Client: The target is the CRISPR-associated protein Csx16 from Thiomicrospira: MSTYVVTRHKGALDWLTQEGFLFDAHIAHLDISSLVAGDVVVGNLPIPMVAELTNKQVRYWHLAFDVPFELRGQELTAAQLRTLGISLKSYCVTEVLNQ

The starting design is a nanobody: QVQLQESGGGLVQAGGSLTLSCAVSGLSLSRRPMGWFRQAPGKEREFVAAIQGMIDITYYTDSVKGRFTISRDNAKNTVFLQMNSLKPEDTAVYYCAAIRSGRLDPEKWDSAPGYWGQGTQVTVSS

Folding the sequences together gives this model.
């Protein structure tokens, strides 16, 4: 079982580091084919990728925070993210198939 | 001031069970990863188990998987190690540890800043 951090938000990575969050690697590109059941992914993945993780029994924790429209597109610091309520939330996603 | 105090060690027959406790003061457990390490005579300290602070993920070294369980009680600010099916090879001084800051591989806390307890002796006789 391995834990991967997959995020491009430097402030979020800094926040995880400041909290002492344990992980095996921070990776830029997630290769889902290399993951096995019981692995853990922390990040900001698109919904379709989270659905693939769910299908492989890989656990997903989302870096959740609300960004006001005034701050969109800016690189936020760990301190700003704390003010915005950054947290980890677990999700499972199931694709609804067409008939 | 941060203090980690282990208890629950002792002498036990092979196949037996023990529960170690680590009482923590000066530090809240609700976000902080905690771990157990052990040191047998003549060996380096080795990783045993860890529990994440923010999420419900646990880690174990291969030799204890299925036999040991790490848990915590945030209300009592206490970390536990339930040890079942004990073997003579489990004989060691067991240390409770907390990460102070920084990113860590669960198995390599020994090389990073952290808080450590005094240790509790576990002896498993055949």
């Amino acid at each position: 079982m391995s834990t991967y951090v997959v995020t491009r938000h430097k402030g979020a990575l800094d926040w995880l580091t400041q909290e002492g969050f344990l992980f095996d690697a921070h990776i830029a590109h997630l290769d889902i084919s290399s993951l096995v059941a019981g692995d853990v992914v922390v990040g900001n993945l698109p919904i379709p990728m989270v659905a693939e993780l769910t299908n492989k029994q890989v656990r997903y924790w989302h870096l959740a925070f609300d960004v006001p429209f005034e701050l969109r597109g800016q690189e936020l610091t760990a301190a700003q993210l704390r003010t915005l309520g950054i947290s980890l939330k677990s999700y499972c996603v199931t694709e609804v198939l067409n008939q | 001031q941060v203090q980690l105090q282990e208890s629950g060690g002792g002498l036990v027959q092979a196949g037996g069970s023990l529960t170690l406790s680590c009482a923590v003061s000066g530090l809240s457990l609700s976000r902080r990863p905690m771990g157990w390490f052990r040191q047998a005579p003549g060996k380096e300290r080795e990783f045993v188990a860890a529990i994440q602070g923010m999420i419900d993920i646990t880690y174990y070294t291969d030799s204890v998987k299925g036999r040991f369980t790490i848990s915590r009680d945030n209300a009592k600010n206490t970390v536990f190690l339930q040890m079942n099916s004990l073997k003579p090879e489990d004989t060691a001084v067991y240390y409770c540890a907390a990460i102070r800051s920084g990113r860590l591989d669960p198995e390599k806390w020994d090389s990073a800043p952290g808080y450590w307890g005094q240790g509790t002796q576990v002896t498993v006789s055949s």

How does it sit?

Consultant: Every structure and binding outcome here is computed, not measured. Numbering runs sequentially along each chain, with no antibody scheme.

CDR2 supplies much of the interface. Its Gln52, Met54 and Ile55 gather around target Phe21, while Asp56 forms a salt bridge with target Arg59. Binder Pro33, Gln52, Tyr59 and Trp109 surround target Leu22, and CDR3 also reaches target Thr17 and Phe23.

Client: The first round is Ile57→Asn in CDR2, where isoleucine rests against target Met1, Val40 and Arg59. Is that expected to enhance or reduce affinity?

Consultant: Expected to reduce it, so the start remains our baseline. The variant has no reliable pose, but a polar amide probably replaces that nonpolar packing poorly.

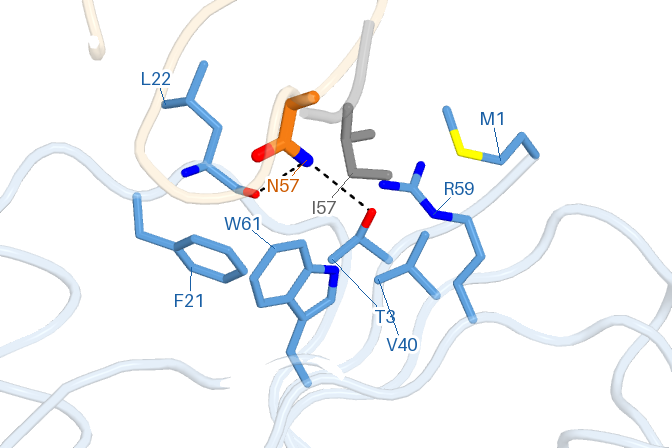
Ile57→Asn near target Met1, Val40 and Arg59, with the old side chain gray, the new one orange and target residues blue. Dashes in these pictures mark polar contacts in a single prediction; a bond that most other predictions lack is treated as absent in the text.

Client: Pro33 in CDR1 lies against target Gly20 and Leu22. How does Pro33→Met change affinity?

Consultant: Probably lowers it, so proline stays. The binding geometry is uncertain; a long methionine may not fit where the compact ring sits.

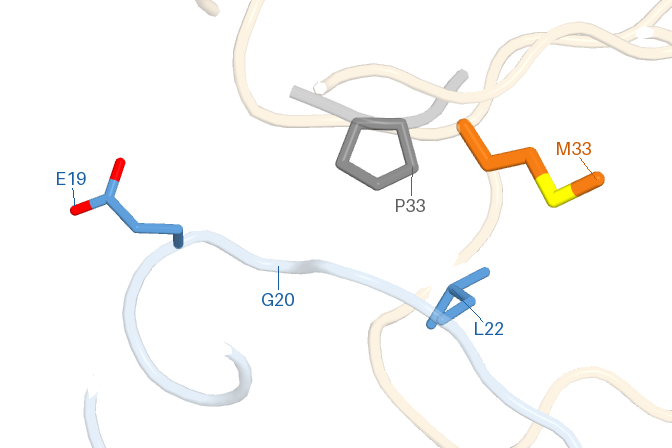
Pro33→Met beside target Gly20 and Leu22.

Client: Binder Met54 nestles among target Trp15, Glu19, Phe21 and Leu88, Ile57 has its original contacts, and Ser101 in CDR3 grazes target Thr17. What do Met54→Arg, Ile57→Thr and Ser101→Arg do together?

Consultant: They reduce predicted affinity and are dropped. No dependable pose emerges. Making two hydrophobic contact residues polar is a plausible cause, though no single mutation can be blamed.

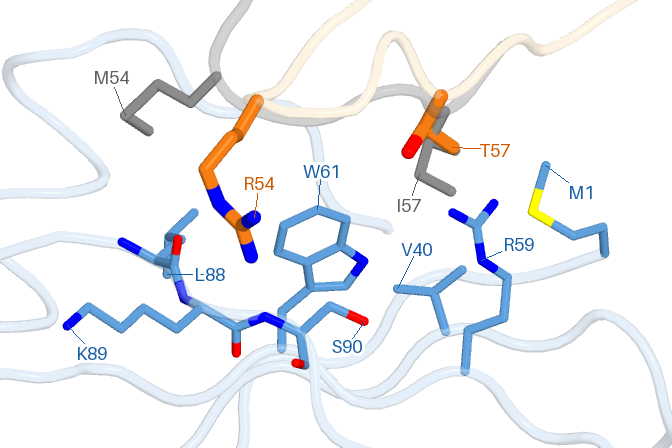
Met54→Arg and Ile57→Thr, overlaid on the earlier pose, near target Val40, Arg59, Trp61 and Leu88.

Client: If we introduce only Met54→Val, in that same pocket by target Trp15 and Phe21, should the binder improve?

Consultant: No, expect a decline; methionine stays. The variant cannot be placed with confidence, but short, branched valine probably lacks the reach to fill the pocket.

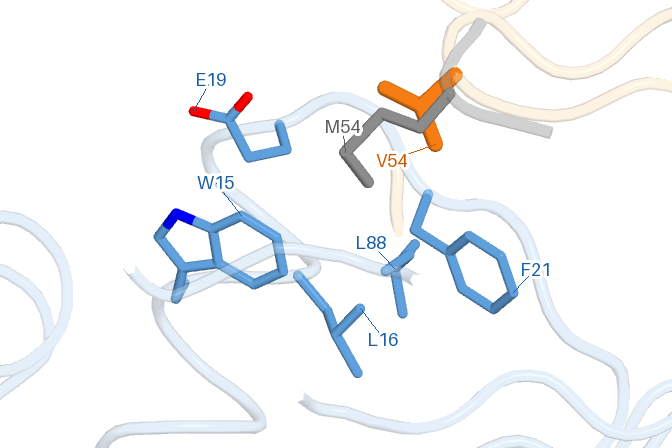
Met54→Val among target Trp15, Glu19, Phe21 and Leu88.

Client: Evaluate Gln52→Asn, Tyr59→Trp and Leu104→Thr. Gln52 touches target Phe21 and Leu22, hydrogen-bonding to the latter's backbone. Tyr59 meets target Met1 and Leu22 and hydrogen-bonds to Thr3. Leu104 in CDR3 skims target Phe21 through Phe23.

Consultant: Predicted affinity increases, and all three enter the baseline. Asn52 keeps glutamine's contacts with a shorter side chain. Trp59 covers target Leu22 and hydrogen-bonds to Asp24, while Thr104 settles against target Phe23 and Asp24. Binder Ile57 loses contact with target Met1 and Arg59. The new hold around target Asp24 may explain the gain, but the credit cannot be divided.

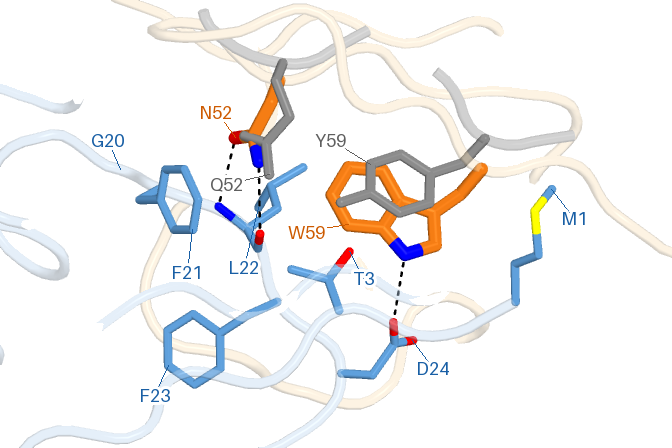
Tyr59→Trp and Gln52→Asn with target Phe21, Leu22 and Asp24.

Client: Binder Arg31 forms a salt bridge with target Glu19, Ala50 brushes target Leu22, and Ile57 now rests on target Val40. Should Arg31→Ser with Ala50→Leu and Ile57→Leu be avoided?

Consultant: Yes, predicted binding drops sharply, and the baseline stands. Without a trustworthy pose, I can only suspect the lost charge pair, or crowding near target Leu22.

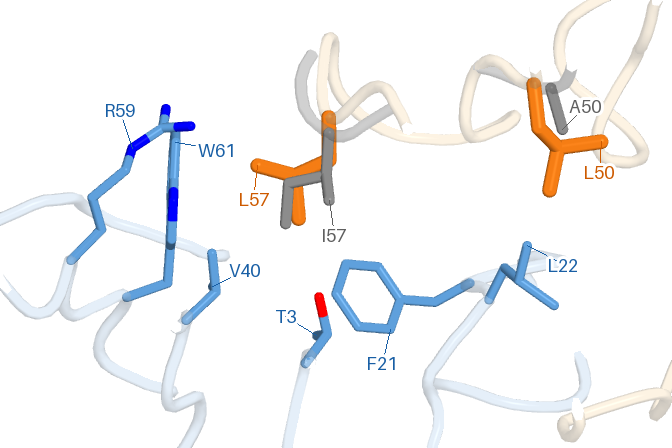
Ile57→Leu and Ala50→Leu near target Leu22 and Val40.

Client: Is Met54→Trp with Pro106→Tyr expected to enhance or reduce affinity? Met54 occupies its pocket, and Pro106 in CDR3 just reaches target Asp24.

Consultant: Expected to reduce it, so neither is kept. Trp54 contacts target Trp15, Glu19, Ser87 and Leu88 and hydrogen-bonds to Glu19, but loses Phe21. Tyr106 finds no steady partner. Binder Arg31 loses its salt bridge, and Ile99 its packing against target Leu22. The bulky indole may unsettle the surrounding fit.

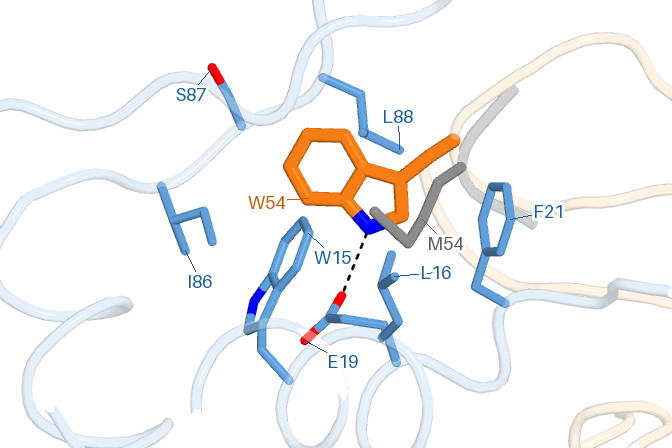
Met54→Trp among target Trp15, Glu19, Phe21, Ser87 and Leu88.

Client: Binder Asn52 holds target Phe21 and Leu22, and Gly102 lightly touches target Thr17. How do Asn52→Ala and Gly102→Asn change affinity?

Consultant: They probably lower it greatly, and both are discarded. The pose is unresolved. Alanine cannot make the side-chain hydrogen bond to target Leu22, and replacing glycine may strain CDR3.

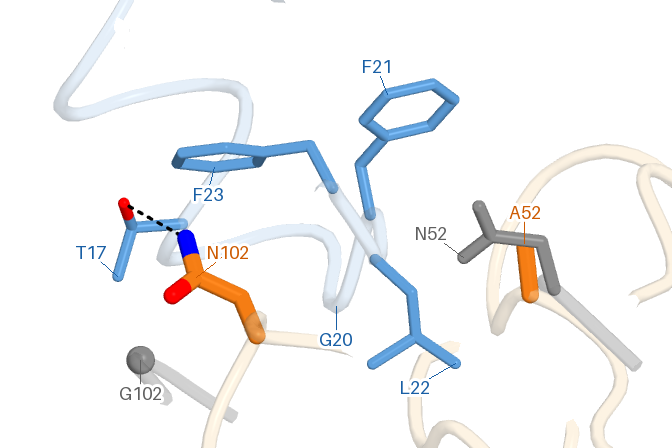
Asn52→Ala and Gly102→Asn beside target Thr17, Phe21 and Leu22.

Client: What do Met54→Arg, Gly102→Leu and Thr104→Ser do to affinity? Met54 sits in its pocket, Gly102 by target Thr17, and Thr104 against target Phe23 and Asp24.

Consultant: They reduce it steeply in the prediction, leaving the baseline unchanged. No convincing pose shows why, though a buried charge or lost glycine flexibility could contribute.

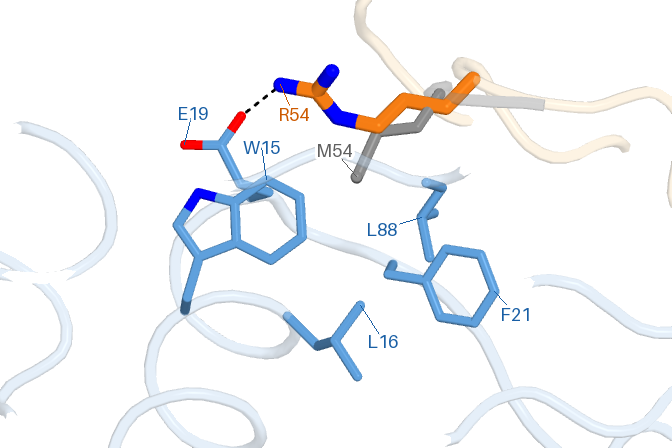
Met54→Arg near target Trp15, Phe21 and Leu88.

Client: If we introduce Met54→Arg alone, given that methionine touches the acidic target Glu19, should we expect improvement?

Consultant: No, expect a decline, so Met54 remains. Arginine's placement is uncertain, but the largely hydrophobic pocket probably tolerates charge poorly, even with a glutamate nearby.

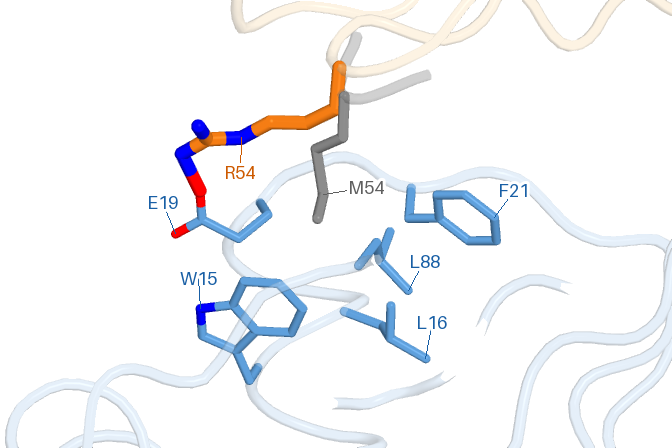
Met54→Arg with target Trp15, Leu16, Glu19 and Phe21.

Client: Evaluate Asn52→Tyr, Ile99→Asn and Gly102→Val. Asn52 and CDR3's Ile99 both contact target Leu22, while Gly102 grazes target Thr17.

Consultant: Modelled affinity decreases greatly, and none is retained. There is no reliable structure to inspect. Tyrosine could crowd the backbone hydrogen-bond site, asparagine could weaken hydrophobic packing, and valine could restrict the loop.

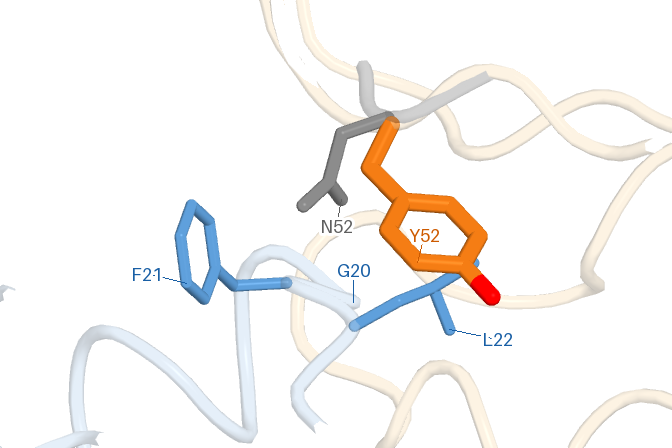
Asn52→Tyr, overlaid on the earlier pose, beside target Gly20, Phe21 and Leu22.

Client: Should Ile99→Arg with Arg103→Leu be avoided? Ile99 leans on target Leu22, and Arg103 makes slight contact with target Phe23.

Consultant: Yes, binding is predicted to drop, so the baseline holds. The arrangement is uncertain, but a charge beside target Leu22 is a plausible cost.

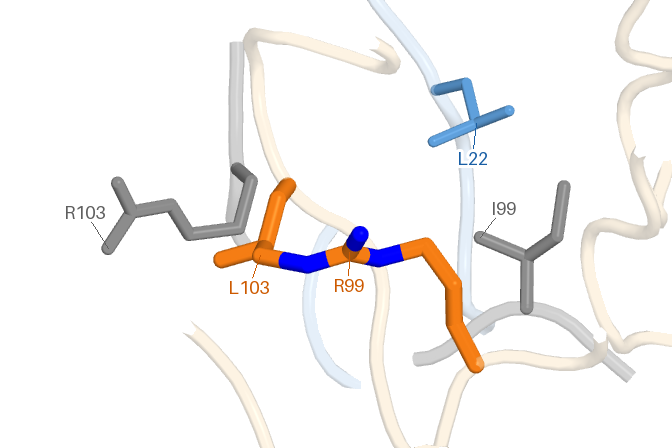
Arg103→Leu and Ile99→Arg near target Leu22.

Client: This round returns to Ile57→Asn, with isoleucine now packed only against target Val40. Is it expected to enhance or reduce affinity?

Consultant: Expected to enhance it, and it joins the baseline. Asn57 hydrogen-bonds to target Thr3, and binder Trp59 gains packing against target Asp24. Context probably explains the reversal: isoleucine now has less packing to lose, and target Thr3 no longer has binder Tyr59 as a partner.

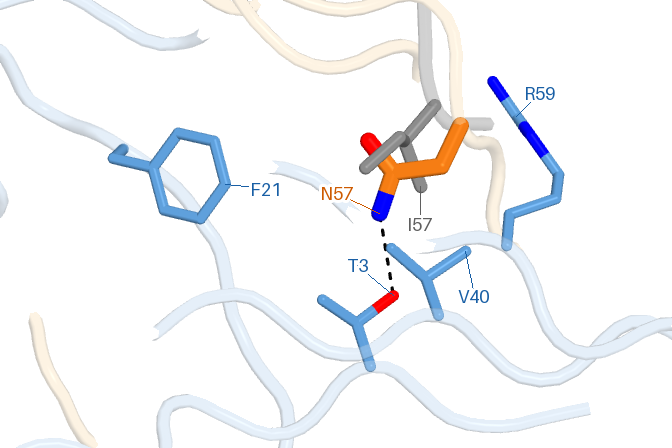
Ile57→Asn beside target Thr3 and Val40.

Client: How do Pro33→Ala, Ser101→Arg and Pro113→Val change affinity? Pro33 contacts target Gly20 and Leu22, Ser101 skims target Thr17, Gln18 and Gly20, and Pro113 in CDR3 has no stable target contact.

Consultant: They probably raise it, and all are carried forward. Ala33 keeps target Leu22, Arg101 only brushes target Thr17 and Gly20, and Val113 finds no lasting contact. Binder Ile99 gains target Gly20, while Met54 loses target Glu19 and Ile55 loses target Leu88. Small alanine may fit where methionine seems not to, but these contacts do not clearly explain the gain.

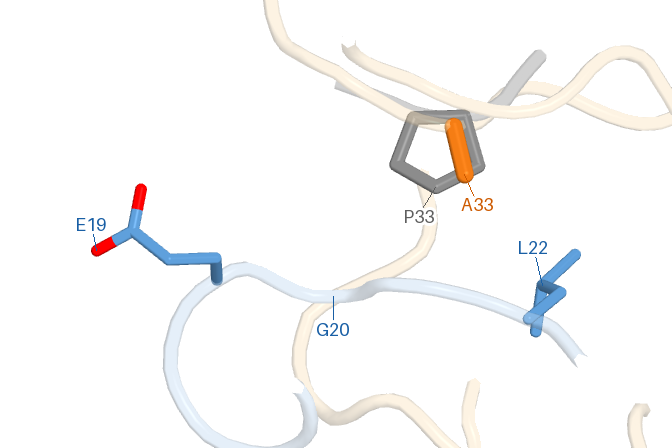
Pro33→Ala near target Gly20 and Leu22.

Client: What do Leu29→Ile and Thr104→Ser do to affinity? Leu29 in CDR1 has no steady target partner; Thr104 touches target Phe23 and hydrogen-bonds to the Asp24 backbone.

Consultant: They are predicted to raise it, and both join the baseline. Ile29 also lacks a steady contact, and Ser104 keeps target Phe23 but loses the hydrogen bond. Elsewhere, binder Met54 regains target Glu19, Arg101 settles onto target Thr17, and Arg103 pairs backbone to backbone with target Phe21. Either mutation might help the loops seat better.

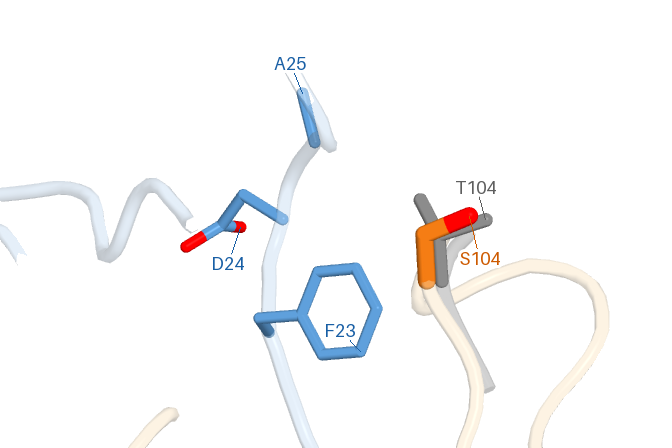
Thr104→Ser beside target Phe23 and Asp24.

Client: If we introduce Arg31→Gln, Ile55→Gln and Gly102→Met, should the binder improve? Arg31 now only grazes target Glu19, Ile55 lies against target Phe21, Trp61 and Leu88, and Gly102 shares a backbone hydrogen bond with target Thr17.

Consultant: No, expect a large decline; none is kept. The pose is unclear, but polar glutamine may suit Ile55's hydrophobic patch poorly, and losing glycine may disturb the backbone pairing.

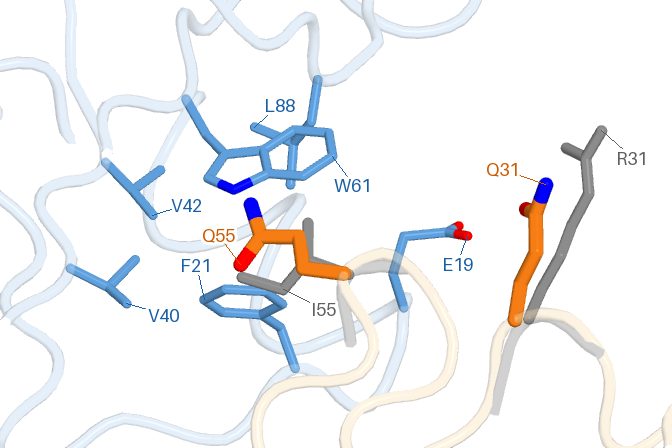
Ile55→Gln and Arg31→Gln, overlaid on the earlier pose, near target Glu19, Phe21, Trp61 and Leu88.

Client: Which design comes out best overall?

Consultant: The current baseline, predicted to bind far better than the start: QVQLQESGGGLVQAGGSLTLSCAVSGLSISRRAMGWFRQAPGKEREFVAAINGMIDNTWYTDSVKGRFTISRDNAKNTVFLQMNSLKPEDTAVYYCAAIRRGRSDPEKWDSAVGYWGQGTQVTVSS

It carries Leu29→Ile, Pro33→Ala, Gln52→Asn, Ile57→Asn, Tyr59→Trp, Ser101→Arg, Leu104→Ser and Pro113→Val, and its interface is confidently modelled.

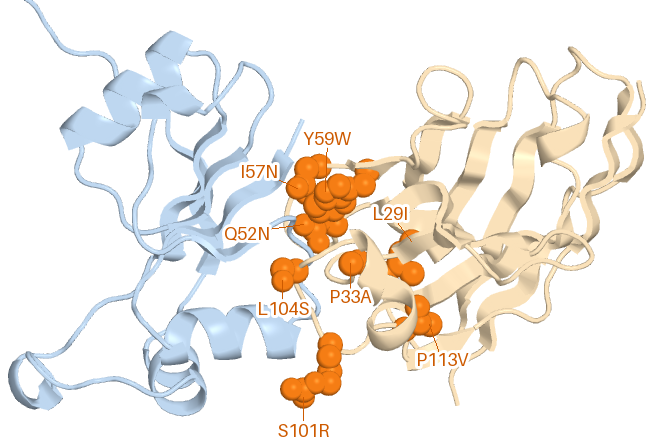
The final complex, with the target pale blue, the binder pale orange and side chains that differ from the start as orange spheres.

Client: What does this target want from a binder?

Consultant: The predictions favor hydrophobic cover over target Phe21 and Leu22, edged with hydrogen bonds. Binder Met54 and Ile55 cover the phenylalanine's neighborhood, with flexible, uncharged methionine preferred over valine or arginine at 54. Binder Ala33, Trp59, Ile99 and Trp109 enclose the leucine.

Around that core, they favor binder Asn52 bonding to the target Leu22 backbone, Trp59 to target Asp24 and, in this setting, Asn57 to target Thr3. In CDR3, small polar Ser104 rests on target Phe23, while the backbones of Gly102, Arg103 and Asp105 pair with those of target Thr17, Phe21, Phe23 and Asp24.

They discourage a long side chain at binder position 33. Less certainly, because these changes come only in combinations, avoid losing the amide at 52, making 55 or 99 polar, or replacing Gly102.